The target is a bacterial type II toxin-antitoxin system HicA family toxin.

Target sequence: MNGRQFIARVRKWARSRNLEVRFVASEGAGSHGTLYAGGRRTTVKDRKKDIGKGLLAKMLTDLGIDREDF

Starting binder sequence: MSLSEEFRQLLDKLEEGEISEDELEEQLERLLAQQTSEQLKQRIRQAIEAVRSARSMSEDDKQDKIYNTLGEIFRLLQEQIKRDAQQAAAQQQ

Folding the sequences together gives this model.
């Protein structure tokens, strides 16, 4: 999945749990930014590029999302 | 179906590409017309304004604006509805 799809999936995960999600694009690069969910955060380096399996696992850990629930 | 359930389904459909932003606005207008609670109406008005204000934005900025704002409004709607239900139950005792 790419970064856009990851952000969308986190939003859906959070809506079923009544958690706030916010994506804040970094300065000068609309594809790069920080995804906040439920008081935790992770970096999305490029919304347009696919996320490798290892990086995906790290991002889910950062957000406290159980892979089985994602 | 409850107001919070309908709002959630609209956001899910928008994100899955099943409806457009114009269709979302139309459906929010419909939900607004169905409400009698001024507090719930105000939340829906805030959602409609967010969709309208995002139309002139770039695609990424529009997506960020819509989902950041409507996600917060959805959370506040759920809290308001929960509070109202608790208050109504207490008044019937």
């Amino acid at each position: 999945m790419n970064g856009r799809q990851f952000i969308a999936r986190v939003r859906k995960w959070a809506r079923s749990r009544n958690l706030e999600v916010r994506f804040v694009a970094s300065e000068g690069a609309g594809s790069h930014g920080t995804l906040y969910a439920g008081g935790r955060r992770t970096t999305v380096k490029d919304r347009k590029k696919d996320i490798g399996k290892g990086l995906l696992a790290k991002m889910l850990t950062d957000l406290g999302i159980d892979r089985e629930d994602f | 179906m409850s107001l919070s359930e309908e709002f959630r389904q609209l956001l899910d459909k928008l994100e899955e590409g099943e409806i457009s932003e114009d269709e979302l606005e139309e459906q929010l207008e419909r939900l607004l017309a169905q409400q009698t609670s001024e507090q719930l109406k105000q939340r829906i008005r805030q959602a409609i304004e967010a969709v309208r204000s995002a139309r002139s934005m770039s695609e990424d900025d529009k997506q960020d604006k819509i989902y950041n704002t409507l996600g917060e409004i959805f959370r506040l709607l759920q809290e308001q509805i929960k509070r109202d239900a608790q208050q109504a139950a207490a008044q019937q005792q």

All structures and binding effects described here are computed predictions, not experimental measurements.

## Design 1: Phe74→Arg

Here is what Phe74→Arg does to the binder: it leaves predicted affinity about the same. Phe74, on binder helix 4, rests against target Arg15, whereas the arginine hydrogen-bonds to target Asn18. One contact may compensate for the other. The starting binder remains the parent sequence, which changes only when a mutation improves on it.

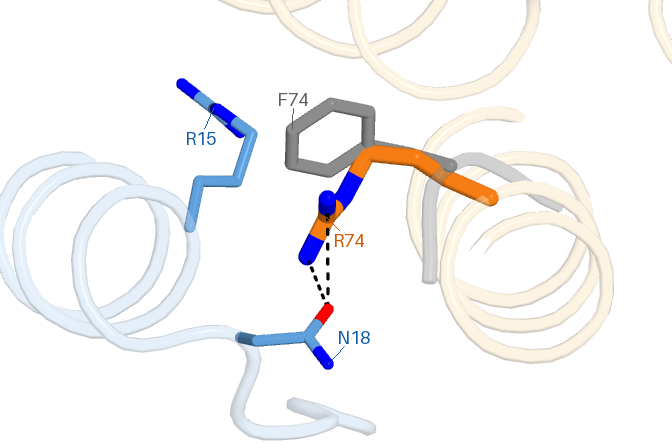
Phe74→Arg beside target Arg15 and Asn18, with the old side chain gray, the new one orange and target residues blue. Here and below, any dashes link polar atoms that lie close in one sampled model; the description keeps to bonds found in a majority of the models.

## Design 2: Asp12→Glu

The binder is changed by Asp12→Glu, and predicted binding is impaired. Asp12, on binder helix 1, forms a salt bridge with target Arg15; with glutamate, the binder cannot be placed reliably. Since the charge is preserved, side-chain length probably matters here.

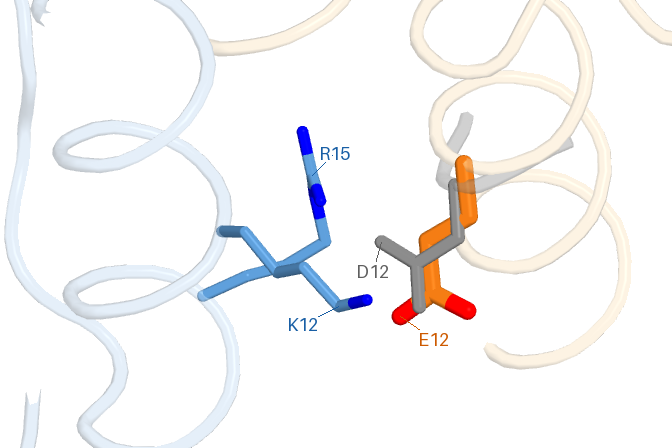
Asp12→Glu with target Lys12 and Arg15.

## Design 3: Glu79→His

With Glu79→His, modelled affinity roughly matches the parent sequence. Glu79, on binder helix 4, only grazes target Asn18, and histidine finds no lasting contact, so there seems to be little to lose.

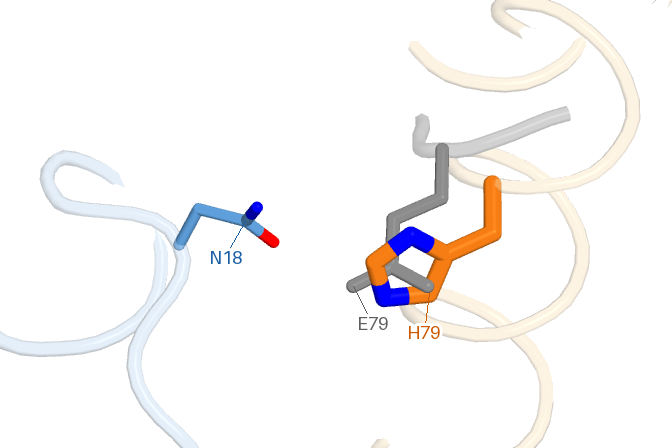
Glu79→His with target Asn18.

## Design 4: Leu11→Lys

Leu11→Lys lowers predicted affinity sharply. Leu11, on binder helix 1, lies against target Arg15, and the mutant has no well-defined docking position. Lysine likely replaces nonpolar packing with repulsion between two positive side chains.

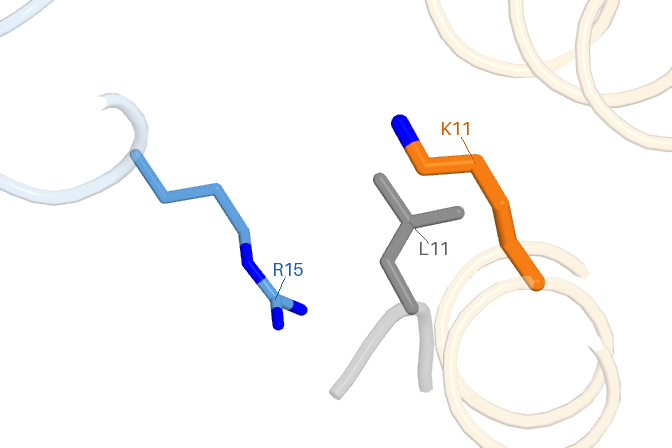
Leu11→Lys with target Arg15.

## Design 5: Glu16→Arg

The mutation is Glu16→Arg, and a large loss of predicted binding follows. Glu16, on binder helix 1, makes a salt bridge with target Lys12. Reversing the charge presumably turns attraction into repulsion, though the mutant complex is too uncertain to show this.

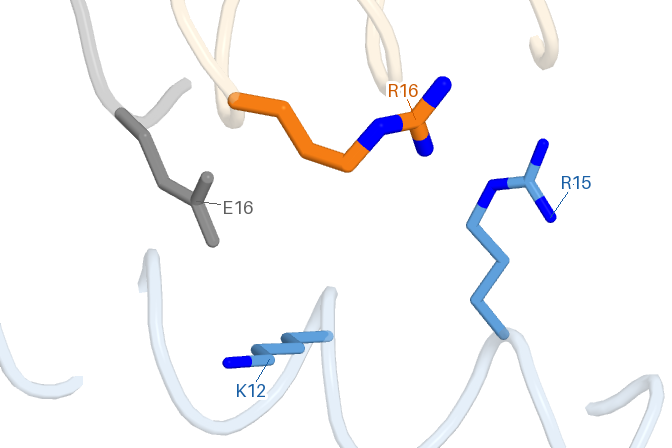
Glu16→Arg with target Lys12 and Arg15.

## Design 6: Asp12→Arg

For Asp12→Arg, computed affinity falls far below that of the parent sequence. No dependable binding mode emerges. Target Arg15 loses an acidic partner and would face another arginine, a plausible source of the penalty.

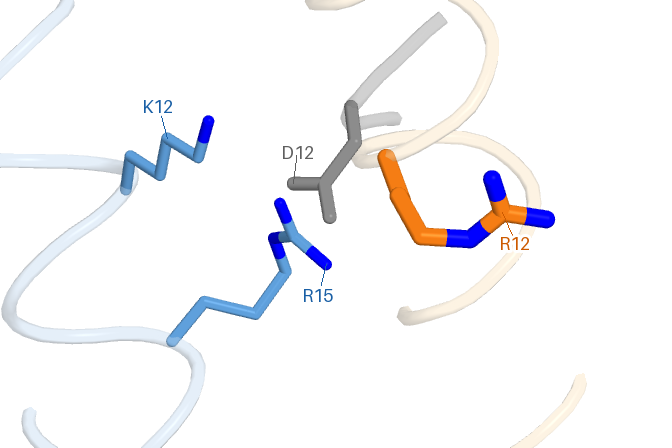
Asp12→Arg with target Lys12 and Arg15.

## Design 7: Glu16→Lys

Glu16→Lys reduces predicted affinity. Lysine cannot replace the salt bridge to target Lys12, and the binder's placement becomes uncertain. The drop is smaller than with arginine, but both suggest that a positive charge is a poor substitute for this acid.

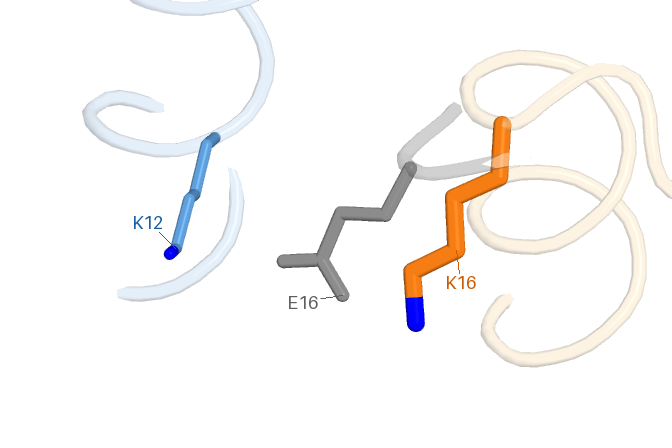
Glu16→Lys with target Lys12.

## Design 8: Gln63→Met

The binder receives Gln63→Met, and modelled binding weakens. Gln63, on binder helix 4, just brushes target Arg11, and the mutant yields no trustworthy complex. So faint a contact does not explain the loss, although a nonpolar side chain may be ill suited to these charged surroundings.

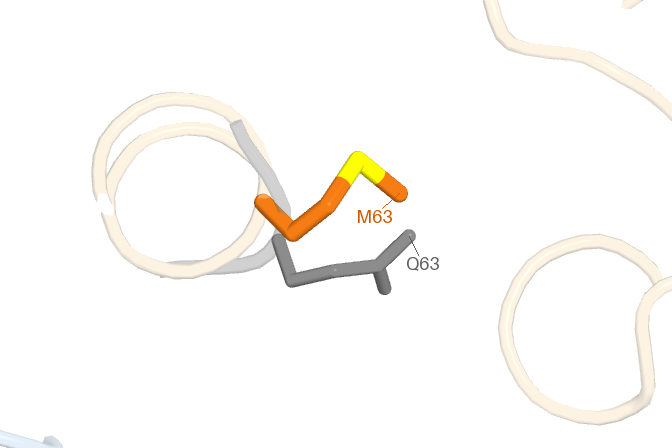
Gln63→Met, with no target residue near enough to be drawn.

## Design 9: Asp12→Gly

With Asp12→Gly, predicted affinity is greatly decreased relative to the parent sequence. Glycine has no side chain to pair with target Arg15, and the docking is unresolved. Its flexibility may also destabilize binder helix 1.

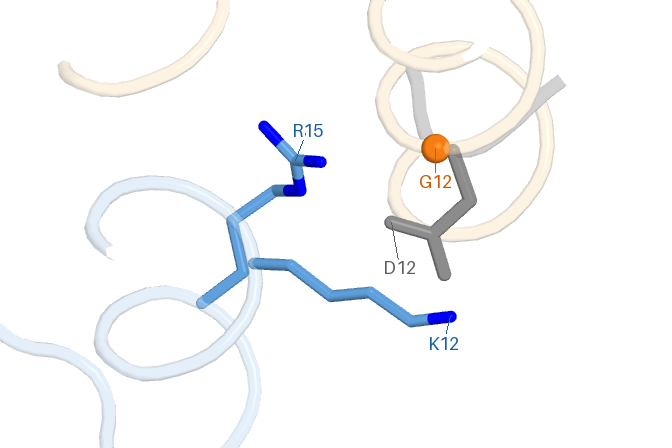
Asp12→Gly laid onto the pose of the parent sequence, with target Lys12 and Arg15.

## Design 10: Glu16→His

Glu16→His cuts predicted affinity substantially. The model no longer settles on a bound arrangement. Histidine is mostly neutral, which suggests that losing the salt bridge to target Lys12 is costly even without a charge reversal.

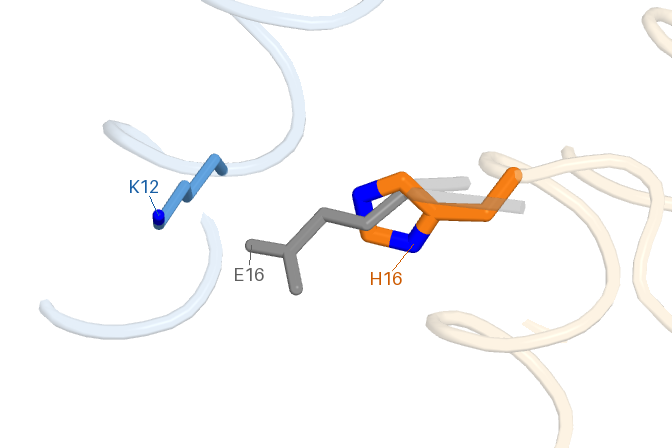
Glu16→His with target Lys12.

## Design 11: Glu79→Leu

The binder is changed by Glu79→Leu, with essentially no net effect on predicted binding. The marginal contact with target Asn18 gives way to no persistent contact at all. As with histidine, this points to a position outside the working interface.

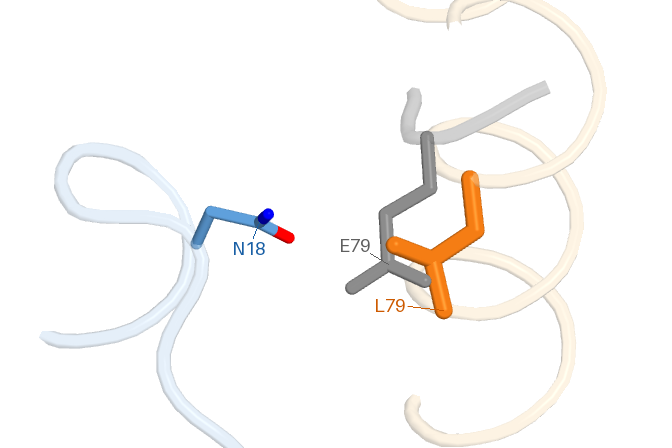
Glu79→Leu with target Asn18.

## Design 12: Tyr67→Asp

For Tyr67→Asp, modelled affinity is far lower than for the parent sequence. Tyr67, on binder helix 4, sits against target Arg11, while the mutant has no reliable placement. Aspartate could in principle attract arginine, but it is probably too small to replace the ring's packing surface.

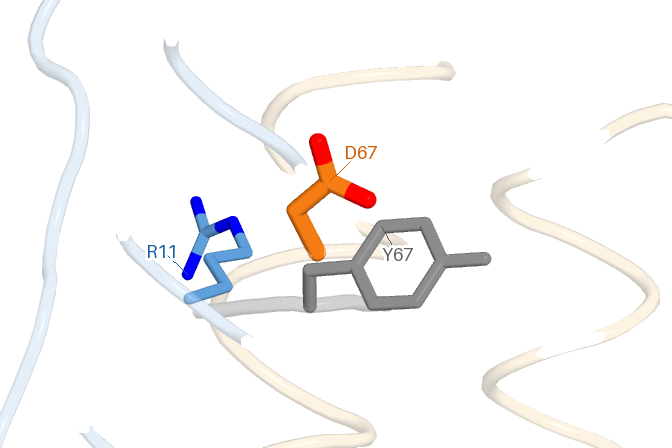
Tyr67→Asp with target Arg11.

## Design 13: Leu11→Glu

Leu11→Glu strongly lowers expected affinity. Leucine's packing against target Arg15 is removed, and no credible complex shows a salt bridge in its place. With both charges faring badly, the position appears to need nonpolar character.

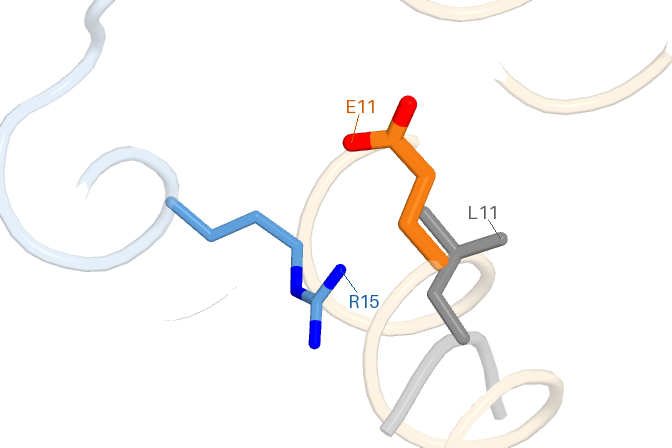
Leu11→Glu with target Arg15.

## Design 14: Leu11→Trp

The mutation is Leu11→Trp, and predicted binding suffers. The binder's orientation on the target is again unclear. Tryptophan is hydrophobic and costs less than either charged residue, but it may be too bulky for the space leucine fills beside target Arg15.

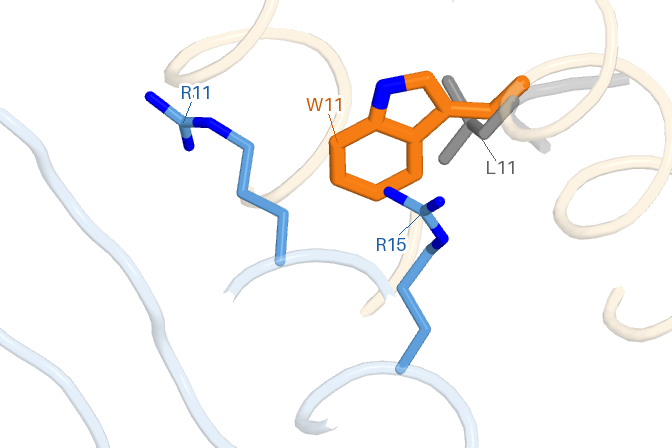
Leu11→Trp with target Arg11 and Arg15.

## Design 15: Gln63→Glu

With Gln63→Glu, predicted affinity increases relative to the parent sequence. Where glutamine only skims target Arg11, glutamate forms salt bridges with target Arg4 and Arg47, packs against that same Arg4, and makes a backbone hydrogen bond with target Arg11. Elsewhere, binder Asn68 gains a hydrogen bond to target Arg11, and binder Glu15 loses contact with target Ala8.

Glutamate is nearly the same shape as glutamine, so the gain likely comes from placing a negative charge among the target's arginines. This design becomes the parent sequence.

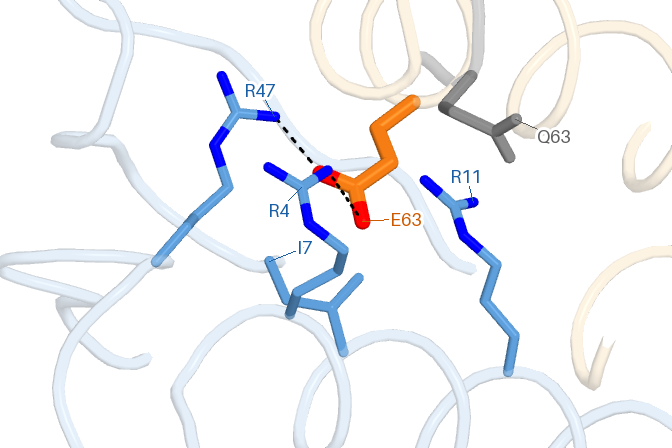
Gln63→Glu with target Arg4, Ile7, Arg11 and Arg47.

## Design 16: Arg75→Val

Arg75→Val raises predicted affinity by a large margin. Arg75, on binder helix 4, leans on target Glu20 without forming a salt bridge, while valine packs against both Asn18 and Glu20 of that target loop. A compact side chain may let the loop sit more snugly on the helix.

Other contacts shift too. Binder Glu72 now touches target Glu20, binder Glu15 regains target Ala8, and binder Asp12 stops packing against target Lys12. Binder Glu63 trades its backbone hydrogen bond with target Arg11 for a salt bridge and loses its packing against target Arg4. Val75 joins Glu63 in the parent sequence.

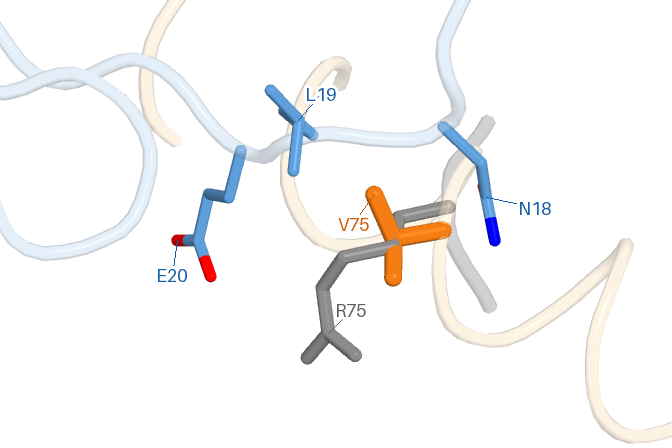
Arg75→Val with target Asn18, Leu19 and Glu20.

## Design 17: Glu16→Tyr

The binder is changed by Glu16→Tyr, and modelled binding is severely impaired. The salt bridge to target Lys12 disappears, and the binder docks differently, with the tyrosine against target Thr43. This suggests that the acid helps hold the original arrangement in place.

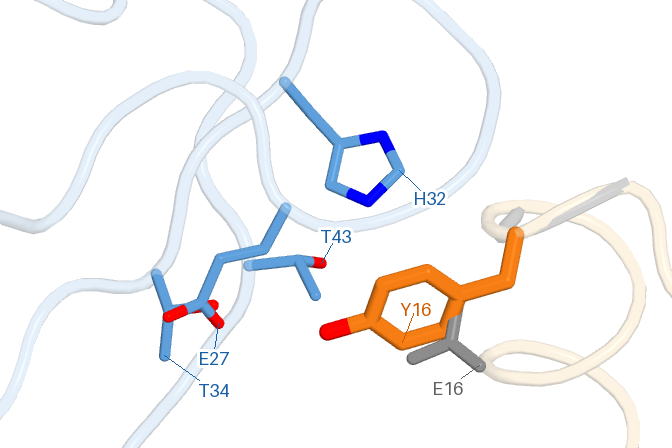
Glu16→Tyr with the previous binder laid onto the new pose, showing target Glu27, His32, Thr34 and Thr43.

## Design 18: Phe74→His

For Phe74→His, computed affinity rises above that of the parent sequence. Both rings lie against target Arg15, so the contacts do not explain the gain. A smaller, more polar ring may simply suit this polar patch. His74 is carried forward with Glu63 and Val75.

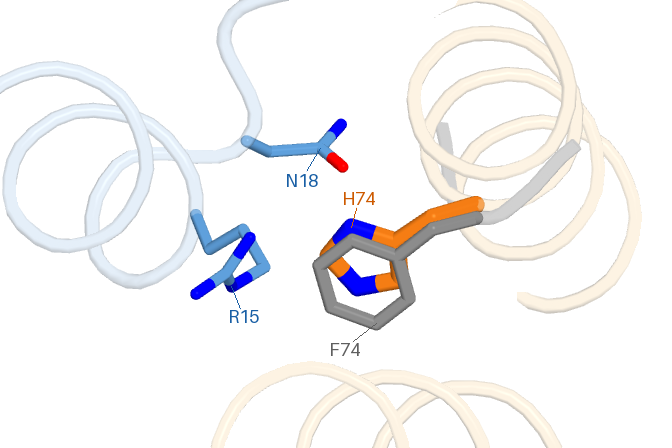
Phe74→His with target Arg15 and Asn18.

## Design 19: Tyr67→Phe

Tyr67→Phe leaves predicted affinity essentially unchanged. Phenylalanine rests against target Arg11 as tyrosine does, implying that the ring matters more than the hydroxyl. The parent sequence keeps Tyr67.

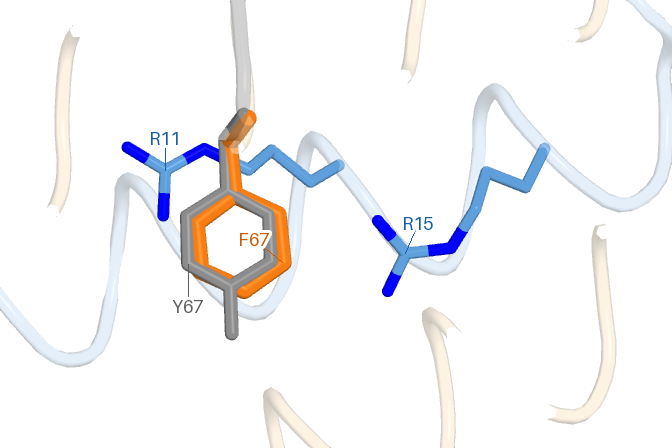
Tyr67→Phe with target Arg11 and Arg15.

## The resulting binder

The best design overall is Design 18, carrying Gln63→Glu + Phe74→His + Arg75→Val. It is predicted to bind far better than the starting binder, and its interface is modelled with confidence.

Final sequence: MSLSEEFRQLLDKLEEGEISEDELEEQLERLLAQQTSEQLKQRIRQAIEAVRSARSMSEDDKEDKIYNTLGEIHVLLQEQIKRDAQQAAAQQQ

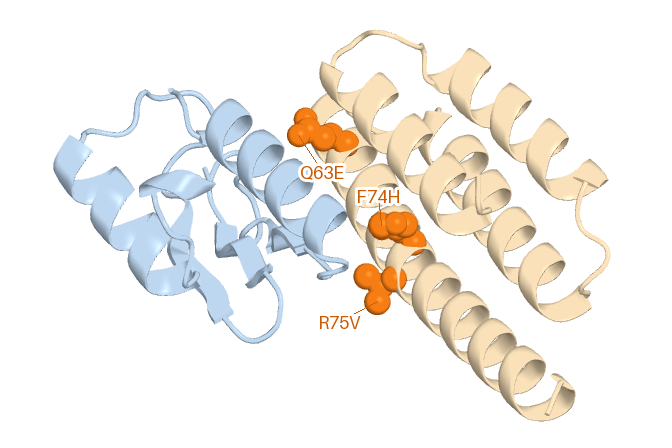
The final complex, with the target pale blue, the binder pale orange and the side chains that differ from the start as orange spheres.

## What the predictions favor

The predictions favor acidic side chains facing the target's basic surface. On binder helix 1, Asp12 pairs with target Arg15 and Glu16 with target Lys12, and every replacement tried at either position does worse, even Asp12→Glu. On binder helix 4, glutamate is preferred at position 63, where it bridges target Arg4 and Arg11 in the final complex. Binder Glu15, Asp60 and Asp64 add further salt bridges, and binder Asn68 hydrogen-bonds to the backbone of target Phe23, though no mutation tests these four.

The target's arginines also call for packing partners: leucine at binder position 11 and histidine at 74 against target Arg15, and tyrosine or phenylalanine at binder position 67 against target Arg11. Facing the target loop from Asn18 to Glu20, a compact valine at binder position 75 is strongly favored over arginine. Binder position 79 appears to matter little.

The changes to avoid are removing or reversing the charge at binder positions 12 and 16, lengthening the acid at 12, putting a charge or a bulky ring at 11, placing methionine at 63, and trading the ring at 67 for a small acid. Added negative charge seems to help where it can reach a target arginine without sacrificing existing packing.